# Reading an antibody interface on a bacterial MIP18 family-like protein

The surface this antibody covers centres on an exposed loop of proline, glycine and other small residues, flanked by the start of a helix and two neighbouring loops. It belongs to a bacterial MIP18 family-like domain-containing protein, of which the sequence here may be a single domain. All structures and binding outcomes below come from computation, and none has been measured.

Target sequence: MSQSVKAELLDWLKPVQDPELHMSLVDLGLIYDADLDEAGKALIKMTLTSPGCPAADYLTHLVKERLLEKQGISEAQVDLVWEPQWNPTEMASEECKEVLGLW

Starting antibody Fv: VH: EVQLQQSGPELEKPGASVKISCKASGYIFTDDAINWVKQSNGKSLEWIGNILPRYAYASYNQKFKGRATLTVDKSSSTAYMQLKSLTSEDSAVYYCARIRSSNWYFDYWGQGTTLTVSS VL: DIQMTQSPASLSASVGETVTITCRASKNIRSYLAWYQQKQGKSPQLLVYNANILAEGVPSRFSGSGSGTQFSLKINSLQPEDFGSYYCQHGWDSPYTFGGGTKLEIK

Backbone model:
């Protein structure tokens, strides 16, 4: 149930891109958790490629706006988290790793 | 060479608005964030907010939200800060400063703009 | 907001002395700490970022250290041009905040 909800939310968020890398947040592995409660509140835990960067608010804004476009979501909360530290070798899709020069 | 050139000193009355400019040169204006910092009494430093020029997207310290407005003109590589409903507490030196993409520290600063608010 | 507590607020020292300025963060900021120098009548200038990395052109007599919540700026063999004010700043999250400053004066 929660894994199916997470997969659906990740698919919905796939068009949202990191403004510096121009790659999907989902494909970069930046979304650590996604859930939707019975009241229609989405909760996203995500990280950034660089904590404290000036684009943090913009990126969280893009995620919230995208979530609120989905039928059944009435409220969105995006929590920035820093643990575990983002590791693109382990967390990014194979396509993103090829673009980033990783294996 | 990176330069941030600010507009000159401002003298205003309580209740007025002011708009301070920050003209950037020596780098690609849309690559990096422009931040604004207030210095009160020649000592206390407070971050006001930033703007991402490529997206014209501003983020604010909650303390200044609703009173400060950050904008850009990409064609002139110029950032602006407007401060409305001025009080004597707004008398300070205001700096623009750059943060390079993905960074979080201010690597270049403008020369500062002194704002005096008095009746 | 993360509070940055800087000490001392002022410090008198002679040319050639070594001084240390400290900065404490109210929460763990890992190494997301920067130091700035502000000379009288001038804008701040970056000295150190990532707690211990000197900005371009900064003399090696400056050094930064610390991580987590406790940080220091050390100036070895003080020179006349080092007098002025020093500020720490965290870059962990929004809003960025500064320490209260340390005024370094010639004795």

Antibody residues carry H: for the heavy chain or L: for the light chain, numbered sequentially along each chain rather than by an antibody scheme. Target residues have no prefix. Each design is built from and compared with the incumbent, the best design so far, which is initially the starting antibody.

## Design 1: H:A33I

H:A33, in CDR-H1, rests against P54 of the target's central loop. What happens when isoleucine takes its place?

Result: The design is far less likely to bind, by the model, and has no reliable pose. The space beside the proline probably fits a methyl group but not a larger, branched side chain.

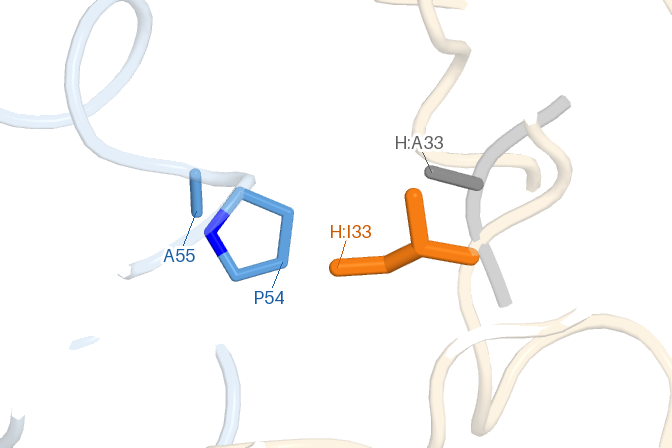
H:A33I beside P54 and A55, with the old side chain in gray, the new one in orange and target residues in blue. Each close-up shows one of several predicted models, with close polar atoms joined by dashes; the text goes by what most predictions agree on, which may be fewer bonds.

## Design 2: H:L52Y

H:L52, in CDR-H2, lies against P54, A55 and Y58, where the loop meets the helix. How does tyrosine fare here?

Result: It underperforms badly in silico, with no dependable placement on the target. A long, rigid ring may be too much for the niche that leucine fills.

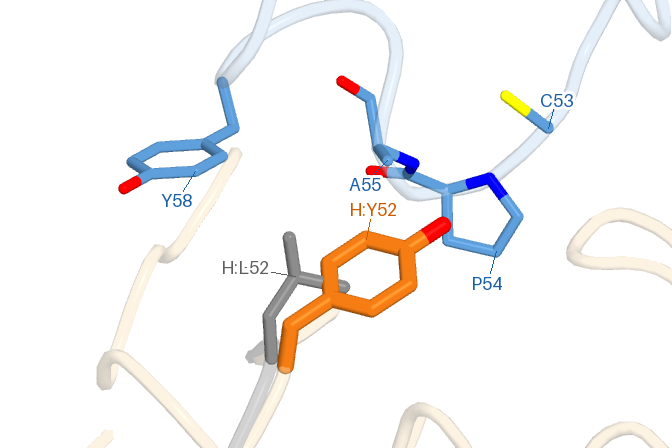
H:L52Y, laid onto the earlier design's pose, with C53, P54, A55 and Y58.

## Design 3: H:Y57H

H:Y57, also in CDR-H2, covers D57, Y58 and H61 on the helix. What does a change to histidine do?

Result: The predicted loss is large, and the model cannot settle on a complex. Histidine's smaller, more polar ring plausibly makes a poorer cover for this stretch of helix.

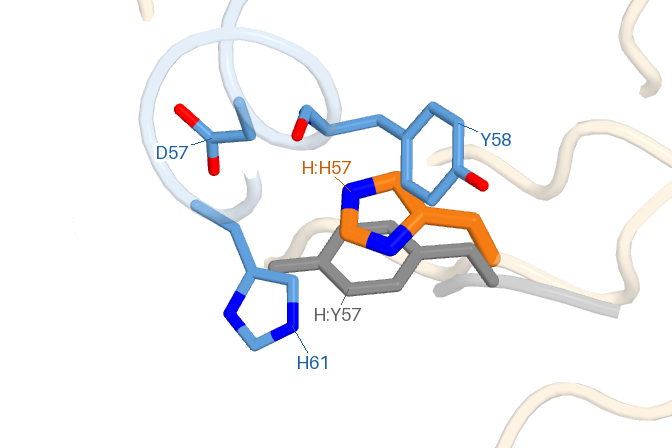
H:Y57H, laid onto the earlier design's pose, with D57, Y58 and H61.

## Design 4: L:Y32K

L:Y32, in CDR-L1, leans on P51. How does lysine compare?

Result: By the model, binding becomes much less likely, and the pose is uncertain. Aromatic faces pair well with proline rings, and a flexible, charged chain probably cannot supply that surface.

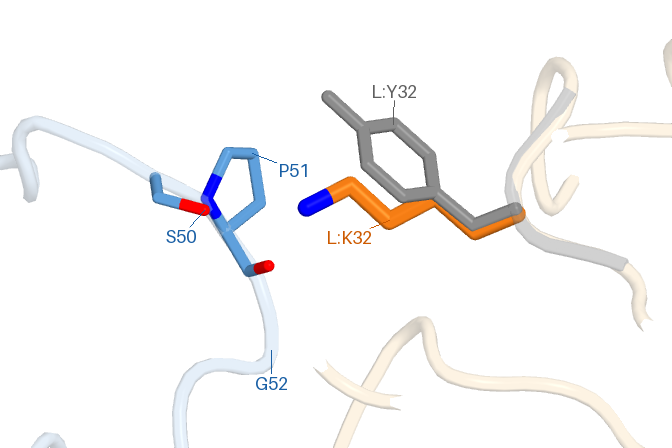
L:Y32K, laid onto the earlier design's pose, with S50, P51 and G52.

## Design 5: H:S59T, H:S102T and L:Y96I

H:S59 touches and hydrogen-bonds to D57. H:S102, in CDR-H3, bonds to E20 and S50 through its backbone and also to E20 through its side chain. L:Y96, in CDR-L3, sits against G52 and bonds to its backbone. What do two threonines and an isoleucine do together?

Result: The design roughly matches the incumbent in silico and is not kept. H:T59 preserves the D57 contacts, H:T102 touches E20 and retains only the backbone bond to it, and L:I96 makes no lasting contact. Elsewhere, H:Y57 gains a bond to D57, while H:S101 loses its bond to E20 and H:N50 its packing on P54. These contacts may be individually dispensable, or the changes may offset one another.

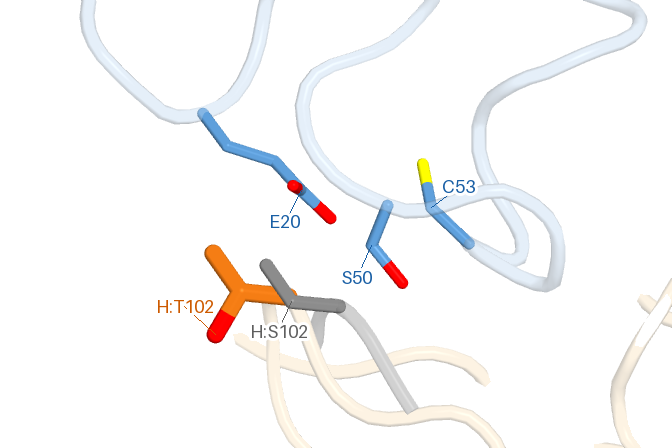
H:S102T with E20, S50 and C53.

## Design 6: H:L52Y, H:S101T and L:Y96V

H:L52 contacts P54, A55 and Y58, H:S101 hydrogen-bonds to E20, and L:Y96 holds G52. How do tyrosine, threonine and valine at these positions combine?

Result: A large predicted loss follows, with no trustworthy pose. H:L52Y does this alone in design 2, so little can be learned about its two companions.

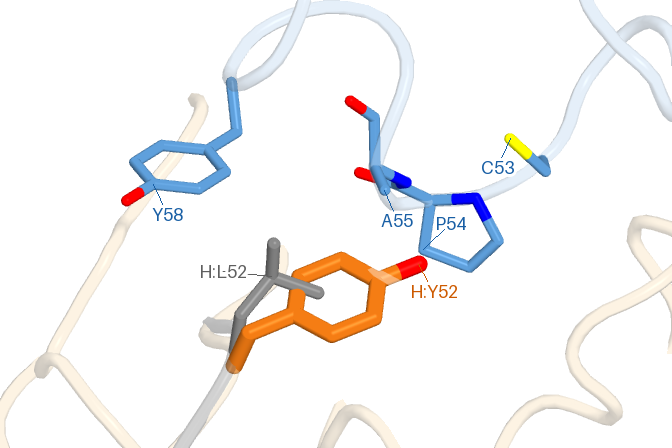
H:L52Y, laid onto the earlier design's pose, with C53, P54, A55 and Y58.

## Design 7: L:R30Y

L:R30, in CDR-L1, forms a salt bridge with E83. What follows from putting tyrosine there?

Result: The design falls far behind the incumbent in silico, and its binding mode is unresolved. Arginine's charge and reach probably suit the polar loop carrying E83 and Q85 better than a neutral ring does.

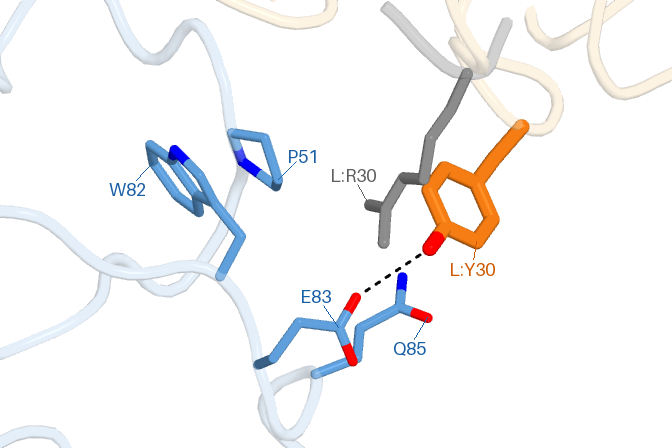
L:R30Y with P51, W82, E83 and Q85.

## Design 8: H:Y55I

H:Y55, in CDR-H2, lies against P19 and Y58 and hydrogen-bonds to the P19 backbone. How does isoleucine do in its place?

Result: The model finds binding far less likely and offers no firm pose. Isoleucine lacks both the hydroxyl and the broad ring, and this replacement cannot show which matters more.

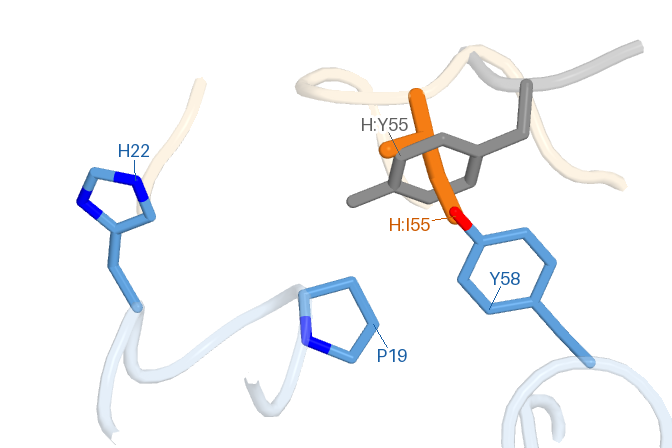
H:Y55I with P19, H22 and Y58.

## Design 9: H:L52V

H:L52 again starts against P54, A55 and Y58. What about valine, one carbon smaller?

Result: This is a predicted loss, though milder than with tyrosine, and the pose is again unreliable. Valine may be too short to fill the niche, which suggests a narrow size range here.

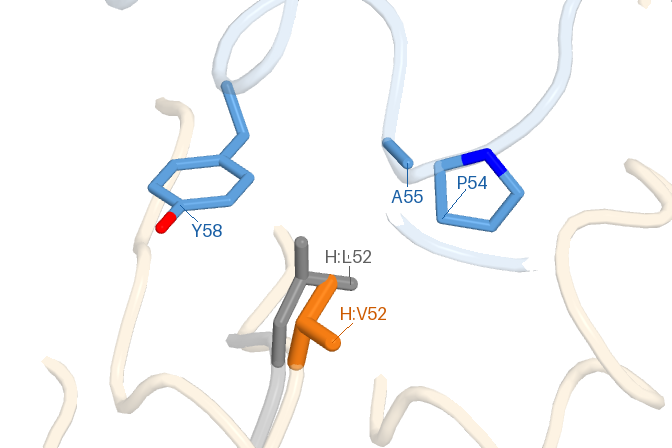
H:L52V, laid onto the earlier design's pose, with P54, A55 and Y58.

## Design 10: H:Y57F, H:S101I and L:W92Y

H:Y57 covers D57, Y58 and H61, and H:S101 bonds to E20. L:W92, in CDR-L3, touches W82 and makes a backbone-to-backbone hydrogen bond with G52. What comes of two ring swaps and an isoleucine?

Result: The design outperforms the incumbent in silico and succeeds it, carrying all three replacements forward. H:F57 keeps the helix contacts without a hydroxyl, and H:I101 rests against E20. L:Y92 keeps tryptophan's contacts and adds P51. Gone are the H:Y55 bond to P19, the H:S102 backbone bond to E20 and the H:N50 packing on P54. Better nonpolar fit may outweigh the lost bonds, but no single replacement can take the credit.

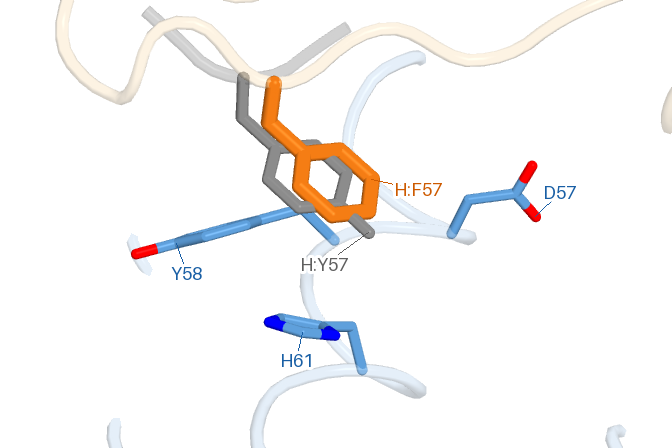
H:Y57F with D57, Y58 and H61.

## Design 11: H:N50L

In the incumbent, H:N50 of CDR-H2 hydrogen-bonds to the backbone of P54. What is the effect of leucine?

Result: The design is more likely to bind, by the model, and becomes the incumbent. H:L50 gives up the bond and presses against P54. Enclosing the proline in hydrocarbon seems to be worth more than one polar link.

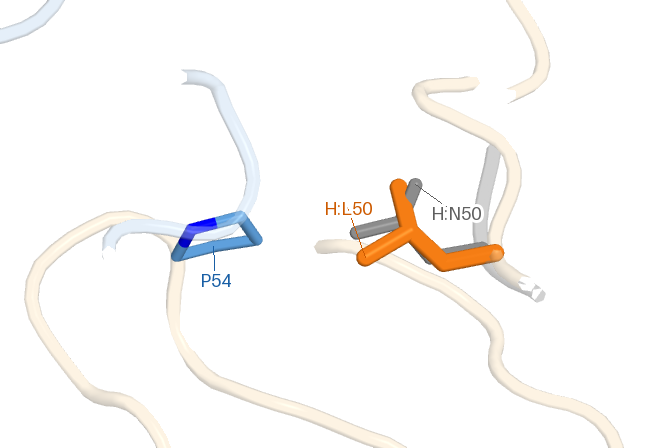
H:N50L with P54.

## Design 12: H:L52I, H:N103I and L:Y92F

H:L52 now contacts A55 and Y58, and H:N103 in CDR-H3 only grazes G52, C53 and P54. L:Y92 lies against P51 and W82 and shares a backbone bond with G52. How do two isoleucines and a phenylalanine fare?

Result: There is no clear predicted change, so the incumbent stays. H:I52 retains only A55, H:I103 brushes P54, and L:F92 reproduces tyrosine's contacts. L:Y32 picks up G52 as L:Y96 lets go of it. Unless effects cancel, H:52 tolerates an isomer of leucine and L:92 needs no hydroxyl.

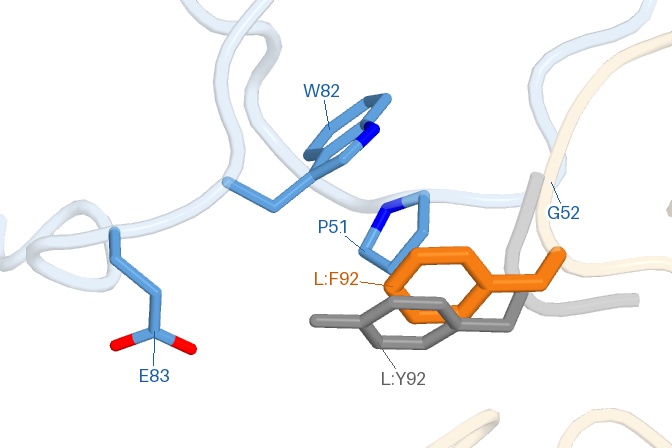
L:Y92F with P51, G52, W82 and E83.

## Design 13: L:Y92Q

L:Y92 spans P51 and W82 while its backbone bonds to G52. What does glutamine do here?

Result: The design underperforms in silico and is dropped. L:Q92 makes only a glancing contact with W82, while H:L52 loses A55 and L:R30 loses its packing on Q85. Since tryptophan, tyrosine and phenylalanine all reach W82 properly, an aromatic ring appears to be what matters.

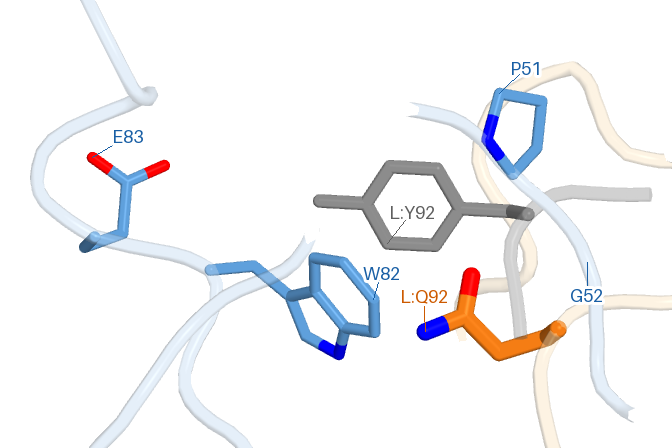
L:Y92Q with P51, G52, W82 and E83.

## Design 14: L:D93G

L:D93, in CDR-L3, sits against W82. What happens when its side chain is removed?

Result: A predicted gain makes this design the incumbent. L:G93 forms a backbone-to-backbone bond with P51, while L:Y92 loses its own to G52. Glycine's flexibility may let the two loops meet more comfortably, and removing a charge near W82 and the acidic E83 could also help.

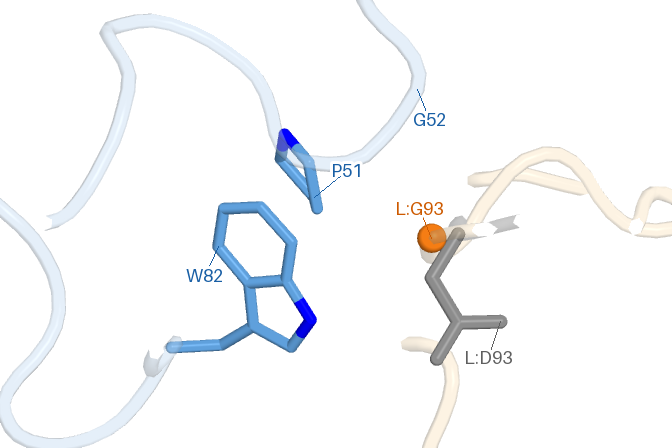
L:D93G with P51, G52 and W82.

## Design 15: H:S102F

By now H:S102 only skims E20. How does phenylalanine perform in this spot?

Result: Binding is much less likely, by the model, although H:F102 adds packing against P19 and E20. The contacts do not explain this. The ring may crowd CDR-H3 or shield the E20 charge from water, which would fit the apparent tolerance of the smaller, polar threonine in design 5.

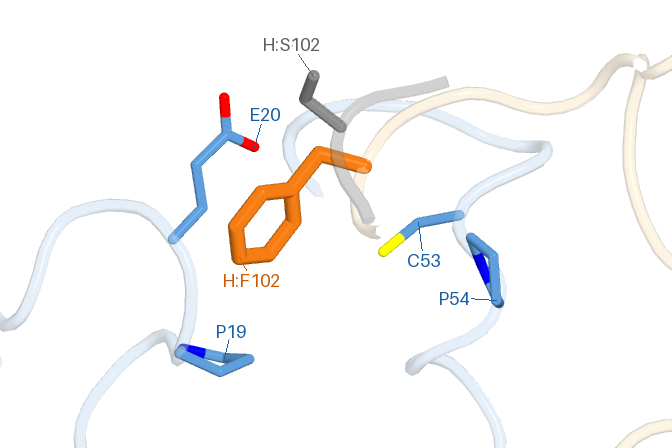
H:S102F with P19, E20, C53 and P54.

## Design 16: H:L50I, H:S59T and L:G93D

H:L50 presses on P54, H:S59 touches and bonds to D57, and L:G93 shares a backbone bond with P51. What do isoleucine, threonine and a return to aspartate produce?

Result: The predicted loss is large, and the incumbent stands. H:I50 still touches P54, H:T59 touches D57 without bonding, and L:D93 loses the P51 bond and just grazes W82. H:A33 loses P54 and L:Y96 loses G52, although L:R30 gains P51 and L:Y92 regains its G52 bond. Undoing design 14 probably contributes, but the three effects cannot be separated.

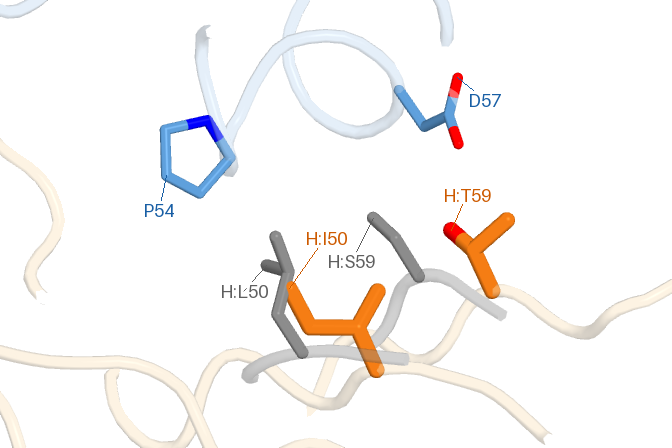
H:S59T and H:L50I with P54 and D57.

## The overall best design

Design 14 comes out best, carrying H:N50L, H:Y57F, H:S101I, L:W92Y and L:D93G. It far outperforms the starting antibody in silico, and its modelled interface is confident.

Final sequence: VH: EVQLQQSGPELEKPGASVKISCKASGYIFTDDAINWVKQSNGKSLEWIGLILPRYAFASYNQKFKGRATLTVDKSSSTAYMQLKSLTSEDSAVYYCARIRISNWYFDYWGQGTTLTVSS VL: DIQMTQSPASLSASVGETVTITCRASKNIRSYLAWYQQKQGKSPQLLVYNANILAEGVPSRFSGSGSGTQFSLKINSLQPEDFGSYYCQHGYGSPYTFGGGTKLEIK

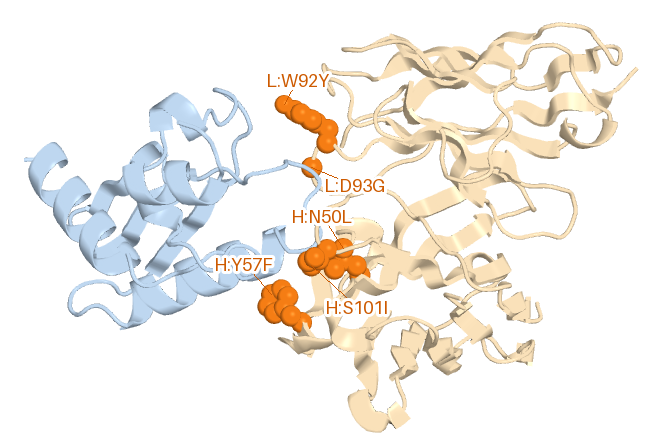
The final complex, with the target in pale blue, the binder in pale orange and side chains that differ from the start as orange spheres.

## What this target wants from a binder

The predictions favor a snug, nonpolar enclosure for P54, built from a small H:A33, leucines at H:50 and H:52, and H:I99. On the helix they favor aromatic cover, with H:Y55 against Y58 and H:F57 across D57, Y58 and H61, while H:S59 bonds to D57.

Around P51 and G52 they favor rings and backbone pairing. L:Y32 meets P51, an aromatic at L:92 spans P51 and W82, and H:W104 and L:Y96 contact G52, though L:Y96 appears less essential. L:G91 and L:G93 bond backbone to backbone with G52 and P51. At the polar edge, arginine is favored over tyrosine at L:30, where it engages E83 at the start and Q85 in the final complex.

The predictions disfavor extra bulk at H:33, H:52 and H:102, a shorter side chain at H:52, aspartate at L:93, and the tested departures from six-membered aromatic rings at H:55, H:57, L:32 and L:92. Hydrogen bonds to E20 appear expendable, and added contact does not by itself bring a predicted gain.